The nanobody covered a patch of β-strands and neighbouring loops, with hydrophobic side chains set among polar and charged ones, on a TonB C-terminal domain-containing protein from a Bacteroidaceae bacterium. Nothing was measured at the bench: all structures were computed, and each effect was judged from the modelled interface.

Target sequence: MKIKHLFIIWCIVLFSNNIIAQSGRTIERTISGETYLIDTISLFVKNKNYKLPEGKQCDSFTIEDSSPLEKIFYNFLSKEKMNELVKSKAMVVLRIVCLPSGKIEAVSFLFRKKIFLSLAEIQSLEKKLINTQLKISTYCSGNHYVSMVAPIRFEKYTHVPL

Starting nanobody: QVQLVESGGGLVQAGGSLRLSCAASGFTGPISNMGWYRQAPGKEREFVAAIRWSDGSTYYADSVKGRFTISRDNAKNTVYLQMNSLKPEDTAVYYCAVLAPYEDFPGFYYQYWGQGTQVTVSS

Predicted starting complex, target first:
């Protein structure tokens, strides 16, 4: 291994605000009393306080009405920010944990290419999502929850439906 | 690109039988389950039957137990719904659905829907 290569690694560790020293690719950021885990390599963001619900993950379910979730994205961002995201074809995948009642209990964010939302924007979106009730049916017995994804392509939300 | 192709719908007299089929293609990962859902005019979509792909376990709505049988051809990613003793209340558009991981998201599922096939049971 070249000494120059080792020196570059050392400089990154010393000047990178301790991202590598904090167990590699995951960092923590706190805003408005909530702490977020940010994986800078996989572009993954989650609220540290959210846990999986009790019970087993159910793989037998239907999402009958997800429109309450989609409505959030029509008026979530300023027009200027929205135009930027549409031009860049920005996409984020929401990973959603939901109770059989349709209540969203947790959401995490997997970004494509880069994290293009500020942490404040992510927190605002998370709060709106957690307050959202989906219409689902589950067909598992006993205590359970469902895990689903919602791929969000921002160009879909450029025109508010009537 | 995931594609679901339903067939076998039609018009049948009460007490009759129909067999639906659904072929799935274009998945990047293993199917979690396949199933059938239905929506009657003015009603919400409801679960009918499903089969878990890993072990072939079957699940039925109470309204169809004993009359409907779900089965599969695992090699062809095809699911079948044998509908016997049909009632006018079974009249609906029947949708094939596949629950599968979205891309490489293990443990997180996405519901894929077919376009539906009409089943009409005359009294």
């Amino acid at each position: 291994m070249k000494i120059k290569h080792l020196f570059i690694i050392w400089c990154i560790v010393l000047f990178s605000n301790n991202i590598i020293a904090q167990s590699g690719r995951t960092i923590e950021r706190t805003i408005s009393g909530e702490t977020y885990l940010i994986d800078t390599i996989s572009l993954f963001v989650k609220n540290k306080n959210y846990k999986l619900p009790e019970g087993k993950q159910c793989d037998s379910f239907t999402i009958e009405d997800s429109s309450p979730l989609e409505k959030i994205f029509y008026n979530f961002l300023s027009k200027e920010k929205m135009n930027e995201l549409v031009k860049s074809k920005a996409m984020v995948v929401l990973r959603i944990v939901c109770l059989p009642s349709g209540k969203i209990e947790a959401v995490s964010f997997l970004f494509r290419k880069k994290i293009f939302l500020s942490l404040a924007e992510i927190q605002s979106l998370e709060k709106k999502l957690i307050n959202t009730q989906l219409k689902i049916s589950t067909y598992c017995s006993g205590n359970h929850y469902v895990s689903m994804v919602a791929p969000i392509r921002f160009e879909k939300y450029t025109h508010v439906p009537l | 690109q995931v594609q679901l192709v339903e067939s076998g719908g039609g018009l049948v007299q009460a007490g009759g039988s129909l067999r639906l089929s659904c072929a799935a293609s274009g998945f990047t990962g293993p199917i979690s389950n396949m199933g059938w859902y239905r929506q009657a005019p003015g009603k919400e979509r409801e679960f009918v039957a499903a089969i878990r792909w890993s072990d072939g376990s079957t699940y039925y709505a109470d309204s169809v137990k004993g009359r409907f049988t779900i089965s599969r051809d695992n090699a062809k990613n095809t699911v079948y719904l044998q509908m016997n003793s049909l009632k006018p209340e079974d009249t609906a558009v029947y949708y094939c659905a596949v629950l599968a991981p979205y891309e490489d998201f293990p443990g997180f599922y996405y519901q894929y829907w077919g376009q539906g096939t009409q089943v009409t049971v005359s009294s």

Residues were numbered sequentially along each chain, without an antibody numbering scheme. All swaps were in the binder, and each variant was compared with the reference, the best design up to that point.

At the start, CDR3 made most of the contacts. Binder Y109 formed backbone hydrogen bonds with target S147 and V149, much like an added strand, while binder Y102, F105, F108 and Y110 gathered around target V149. Binder L99 rested on target F61, and framework Y37 hydrogen-bonded to target T62.

Y59W, in CDR2, was predicted to strengthen binding. The tyrosine had only grazed target Y139, and the tryptophan did the same. A larger ring could offer more surface to an aromatic neighbour, but the contacts did not explain the gain. This variant became the reference.

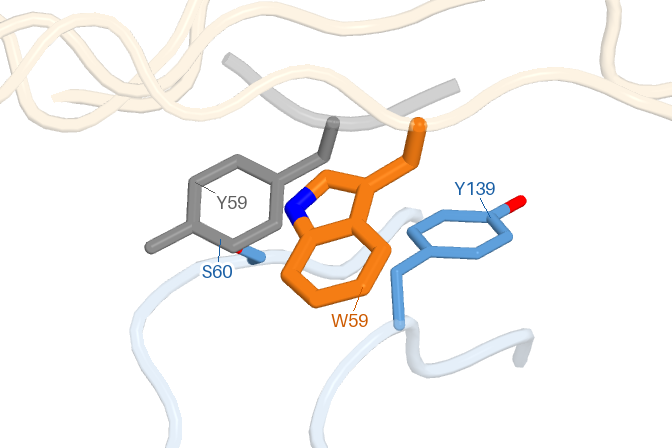
Y59W near target S60 and Y139, with the old side chain in gray, the new one in orange and target residues in blue. Here and below, any dashes link polar atoms that lie close in one sampled model; the description keeps to bonds found in a majority of the models.

With Y109F+Q111P, the modelled interface deteriorated sharply. In CDR3, Y109 had lain against target D59 and F61 besides pairing through its backbone, and Q111 had touched target T62. The variant could not be placed reliably. Proline lacks a backbone NH and may have distorted the pairing segment, though the missing tyrosine hydroxyl could also have mattered.

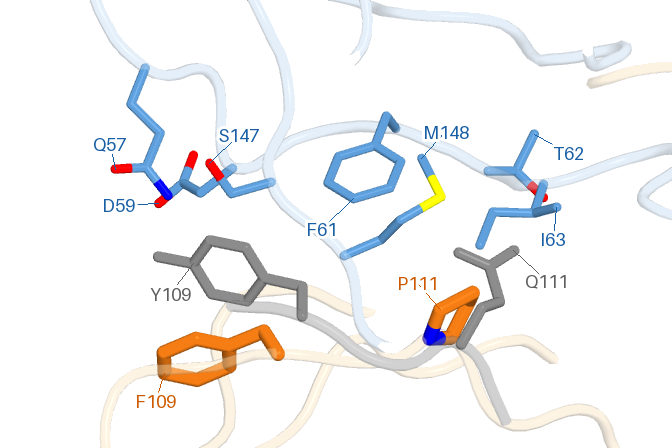
Y109F+Q111P laid onto the earlier pose, near target D59, F61, T62 and S147.

Y102V+F108R was predicted to be severely damaging. Of these CDR3 rings, Y102 had covered target V149 and P151, and F108 had sat against target R95 and S147 through V149. No dependable binding arrangement emerged. Losing both rings probably stripped away hydrophobic cover, and the new arginine may have been repelled by target R95.

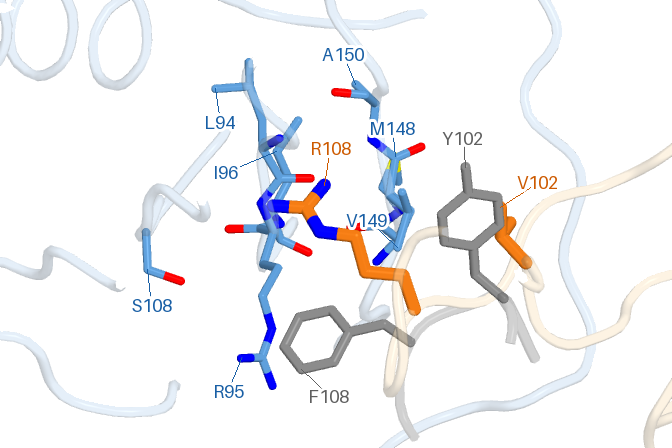
Y102V+F108R laid onto the earlier pose, with target R95, M148 and V149.

The F105I variant was predicted to bind more tightly. At this CDR3 position, isoleucine kept the phenylalanine's contacts with target R95, L110 and V149 but gave up target V93. It preserved the hydrophobic character, although the contacts left the benefit unexplained. The swap was carried forward.

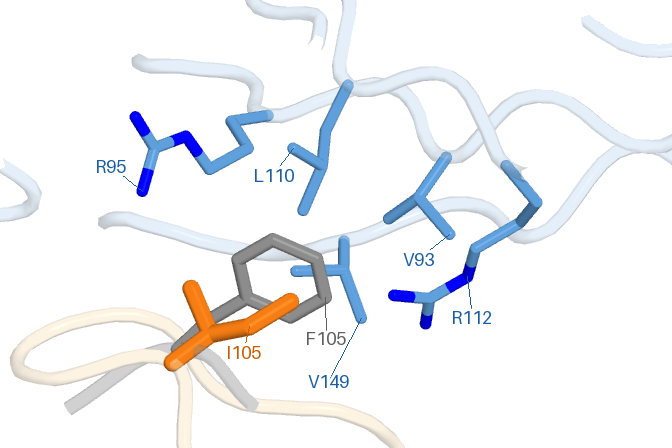
F105I among target V93, R95, L110, R112 and V149.

D104N+G107D, both in CDR3, was predicted to weaken binding greatly. Position 104 had no lasting target contact with either side chain, and position 107 kept its backbone hydrogen bond to target Q57. The losses lay elsewhere: binder A50 left target Y139 and binder Y110 left target V149, suggesting a shift in how the nanobody sat.

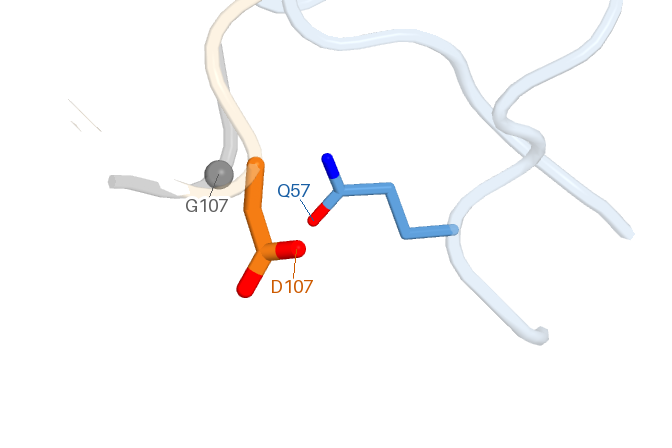
G107D beside target Q57.

G107Q alone was also predicted to be highly damaging. Again the backbone bond to target Q57 survived while binder A50 lost target Y139. Since a neutral replacement fared as poorly as the variant with an acidic one, the loop probably needed glycine's small size or backbone freedom.

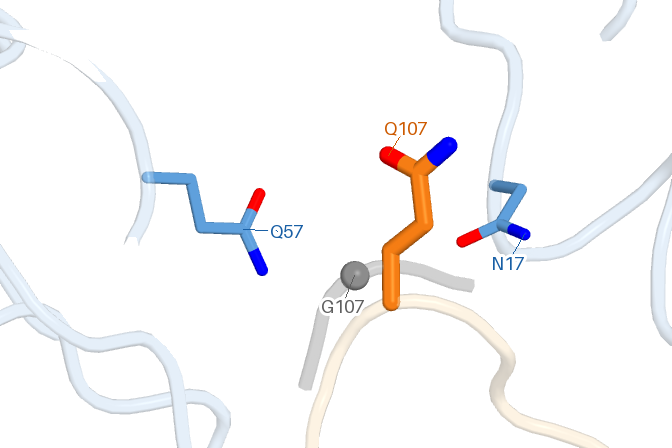
G107Q with target N17 and Q57.

For A50V+F108W, the modelled interface improved. In CDR2, valine kept the alanine's contact with target Y139 and added target T62. The tryptophan held on to target R95, S147 and V149, and traded target M148 for I96 and V97. Nearby, binder Y37 moved its hydrogen bond from target T62 to the I63 backbone, binder I105 left target L110, and binder E44 came close to the like-charged target D65. Fuller hydrophobic packing plausibly outweighed the costs, though neither swap could be credited alone. Both entered the reference.

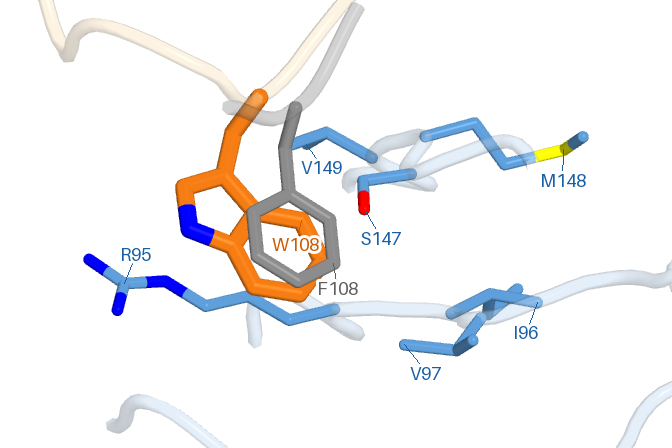
F108W against target R95, I96, V97 and S147 through V149.

The reversion W59Y was predicted to bind far more weakly. Either ring lay against target Y139, but with tyrosine, binder V50 lost that residue, binder Y102 lost target V93 and binder Q111 lost target I63. New contacts, including a salt bridge from binder E44 to target K71, did not compensate. The larger ring may have helped seat the whole binder.

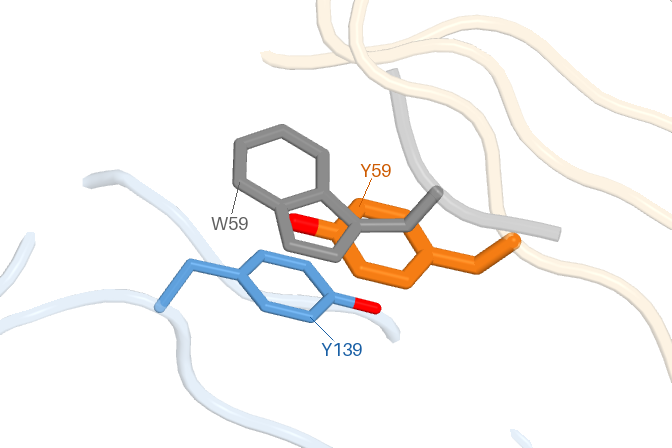
W59Y next to target Y139.

I105F+W108F was predicted to weaken binding. F105 leaned on target R95 and V149, where the isoleucine by then only brushed R95. F108 regained target M148 but no longer reached I96 and V97. That shorter reach was a plausible cause, though the swaps were not separated.

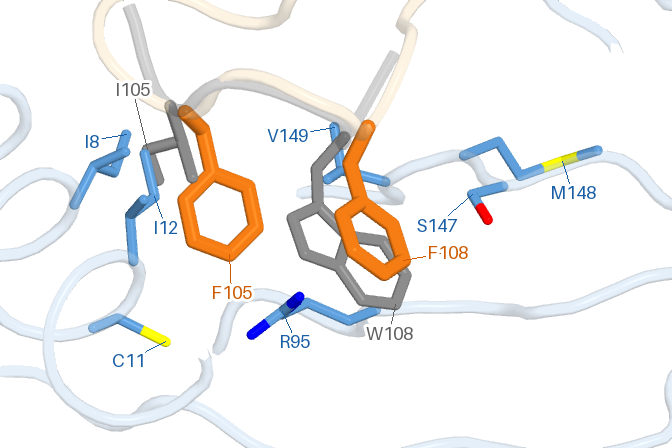
I105F+W108F with target R95, S147, M148 and V149.

Under V50R+E103N+P106V, the modelled interface deteriorated drastically, leaving no trustworthy placement. V50 had nestled against target T62 and Y139. In CDR3, E103 had formed a salt bridge with target R112, while P106 had made no persistent contact. Crowding by arginine, the loss of a charge pair or a loosened loop could each have contributed.

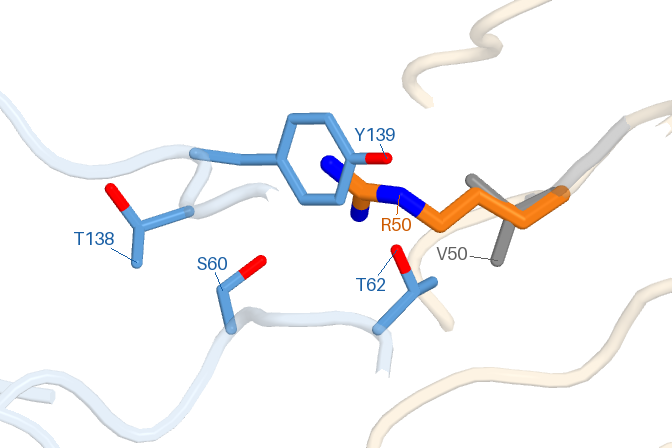
V50R laid onto the earlier pose, near target S60, T62, T138 and Y139.

W108Q was predicted to be damaging. Glutamine still met target R95 and V149 but lost the tryptophan's contacts with I96, V97 and S147. This single swap suggested that a broad ring suited the strand surface better than a slim polar chain.

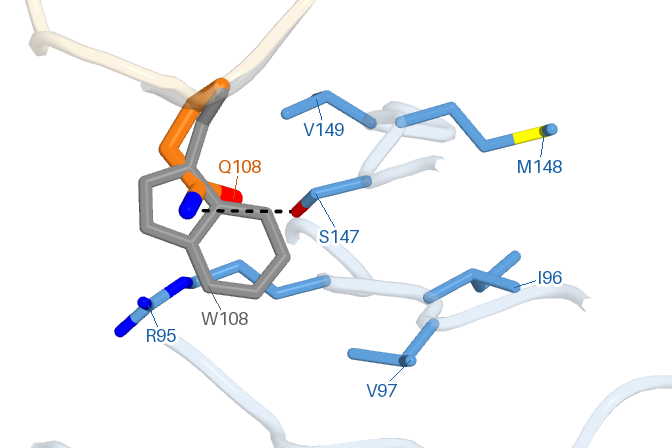
W108Q facing target R95, I96, V97, S147 and V149.

Y110F, in CDR3, was predicted to be tolerated, with essentially no change. Both rings rested on target P151, so the hydroxyl appeared dispensable. The reference stayed as it was.

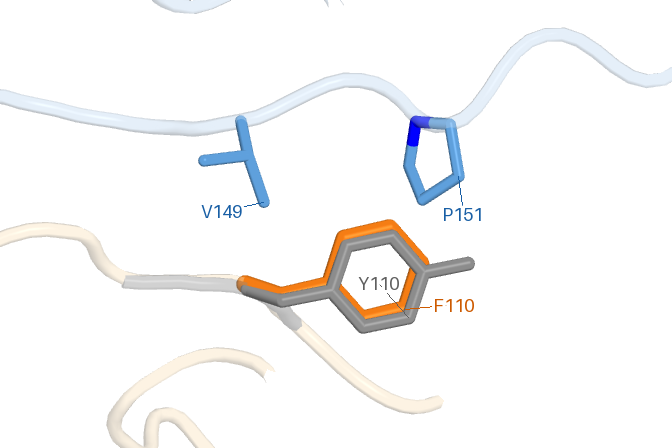
Y110F beside target V149 and P151.

N33V+I105F+Y110F was predicted to be advantageous. In CDR1, the asparagine's hydrogen bond to the backbone of target F61 gave way to valine packing on target S60. F105 reached target L110, and F110 covered target V149 as well as P151. Binder Y37 exchanged its bond to the target I63 backbone for bonds to T62 and E64, binder V50 left target T62, and binder E44 drew away from target D65. Y110F had been neutral alone, so the gain probably involved the other swaps or the combination. This became the reference.

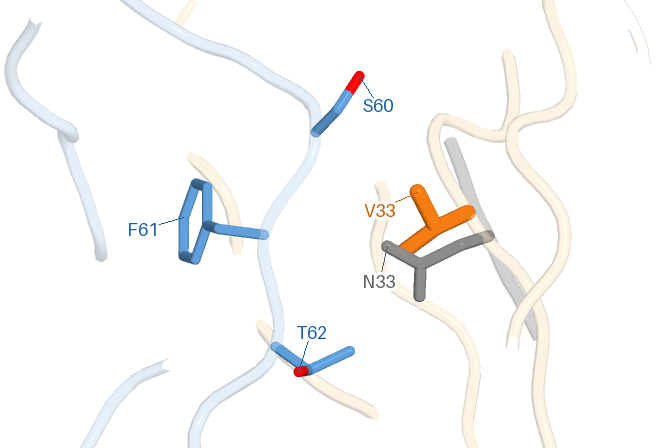
N33V near target S60, F61 and T62.

V33M+F105A+Q111N left predicted binding about the same. Methionine kept target S60 and extended to Y139, whereas alanine lost target L110 and only skimmed R95. Asparagine barely reached target I63, giving up the glutamine's backbone hydrogen bond there and its packing on target T62. Binder Y37 switched back to the target I63 backbone, and binder F47 settled onto target T62 and E64. Gains and losses may have cancelled, and the variant was not adopted.

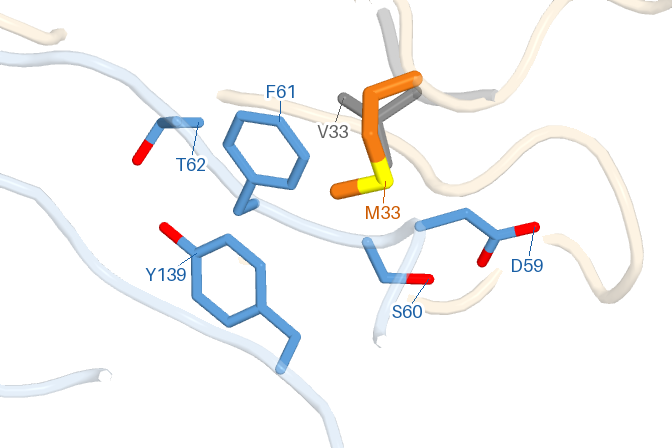
V33M with target S60, F61, T62 and Y139.

W59Y+L99Q was predicted to weaken binding severely, and no convincing complex was modelled. W59 had rested on target Y139, and L99, in CDR3, on target F61. Glutamine would be a poor partner for that hydrophobic ring, but W59Y had already been very costly alone, so the share of L99Q remained unknown.

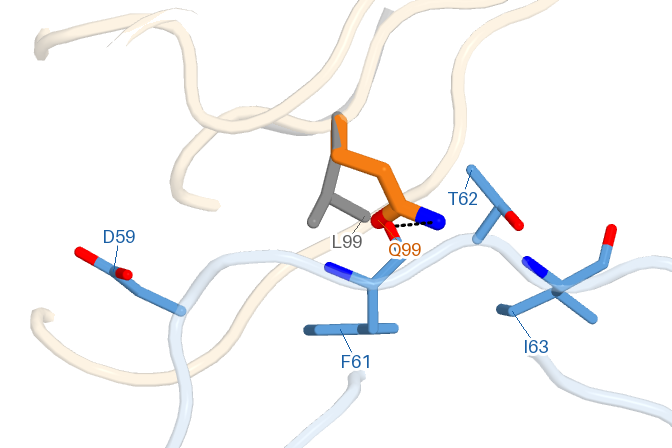
L99Q near target D59, F61, T62 and I63.

The best design overall was the reference produced by N33V+I105F+Y110F. It differed from the start by N33V+A50V+Y59W+F108W+Y110F, with position 105 back at phenylalanine. Its interface was modelled with confidence, and it was predicted to bind much more tightly than the starting nanobody.

Final nanobody: QVQLVESGGGLVQAGGSLRLSCAASGFTGPISVMGWYRQAPGKEREFVAVIRWSDGSTWYADSVKGRFTISRDNAKNTVYLQMNSLKPEDTAVYYCAVLAPYEDFPGWYFQYWGQGTQVTVSS

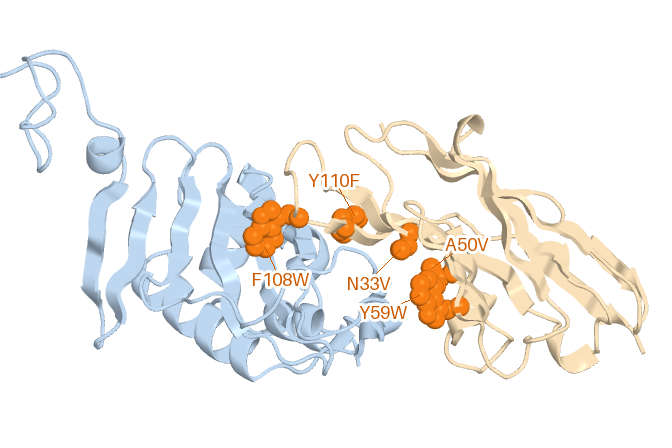
The final complex, with the target in pale blue, the binder in pale orange and side chains that differ from the start as orange spheres.

Taken together, the predictions favored a CDR3 that paired its backbone with target S147 and V149 through binder Y109 and covered the neighbouring strands with aromatic rings. Single swaps gave the clearest preferences: tryptophan at binder 108 over target R95, V97 and V149, glycine at binder 107 beside target Q57, and tryptophan at binder 59 against target Y139. Binder 110 took either tyrosine or phenylalanine over target P151, and binder 105 was comparatively permissive.

With support only from combined swaps, the predictions also favored a ring at binder 102 over target V149 and P151, leucine at binder 99 on target F61, an acid at binder 103 opposite target R112, and modest hydrophobic side chains at binder 33 and 50, facing target S60 and Y139. They argued against adding a side chain at binder 107 or shrinking the rings at 59 and 108 and, less certainly, against arginine at binder 50 or 108 and proline at 111.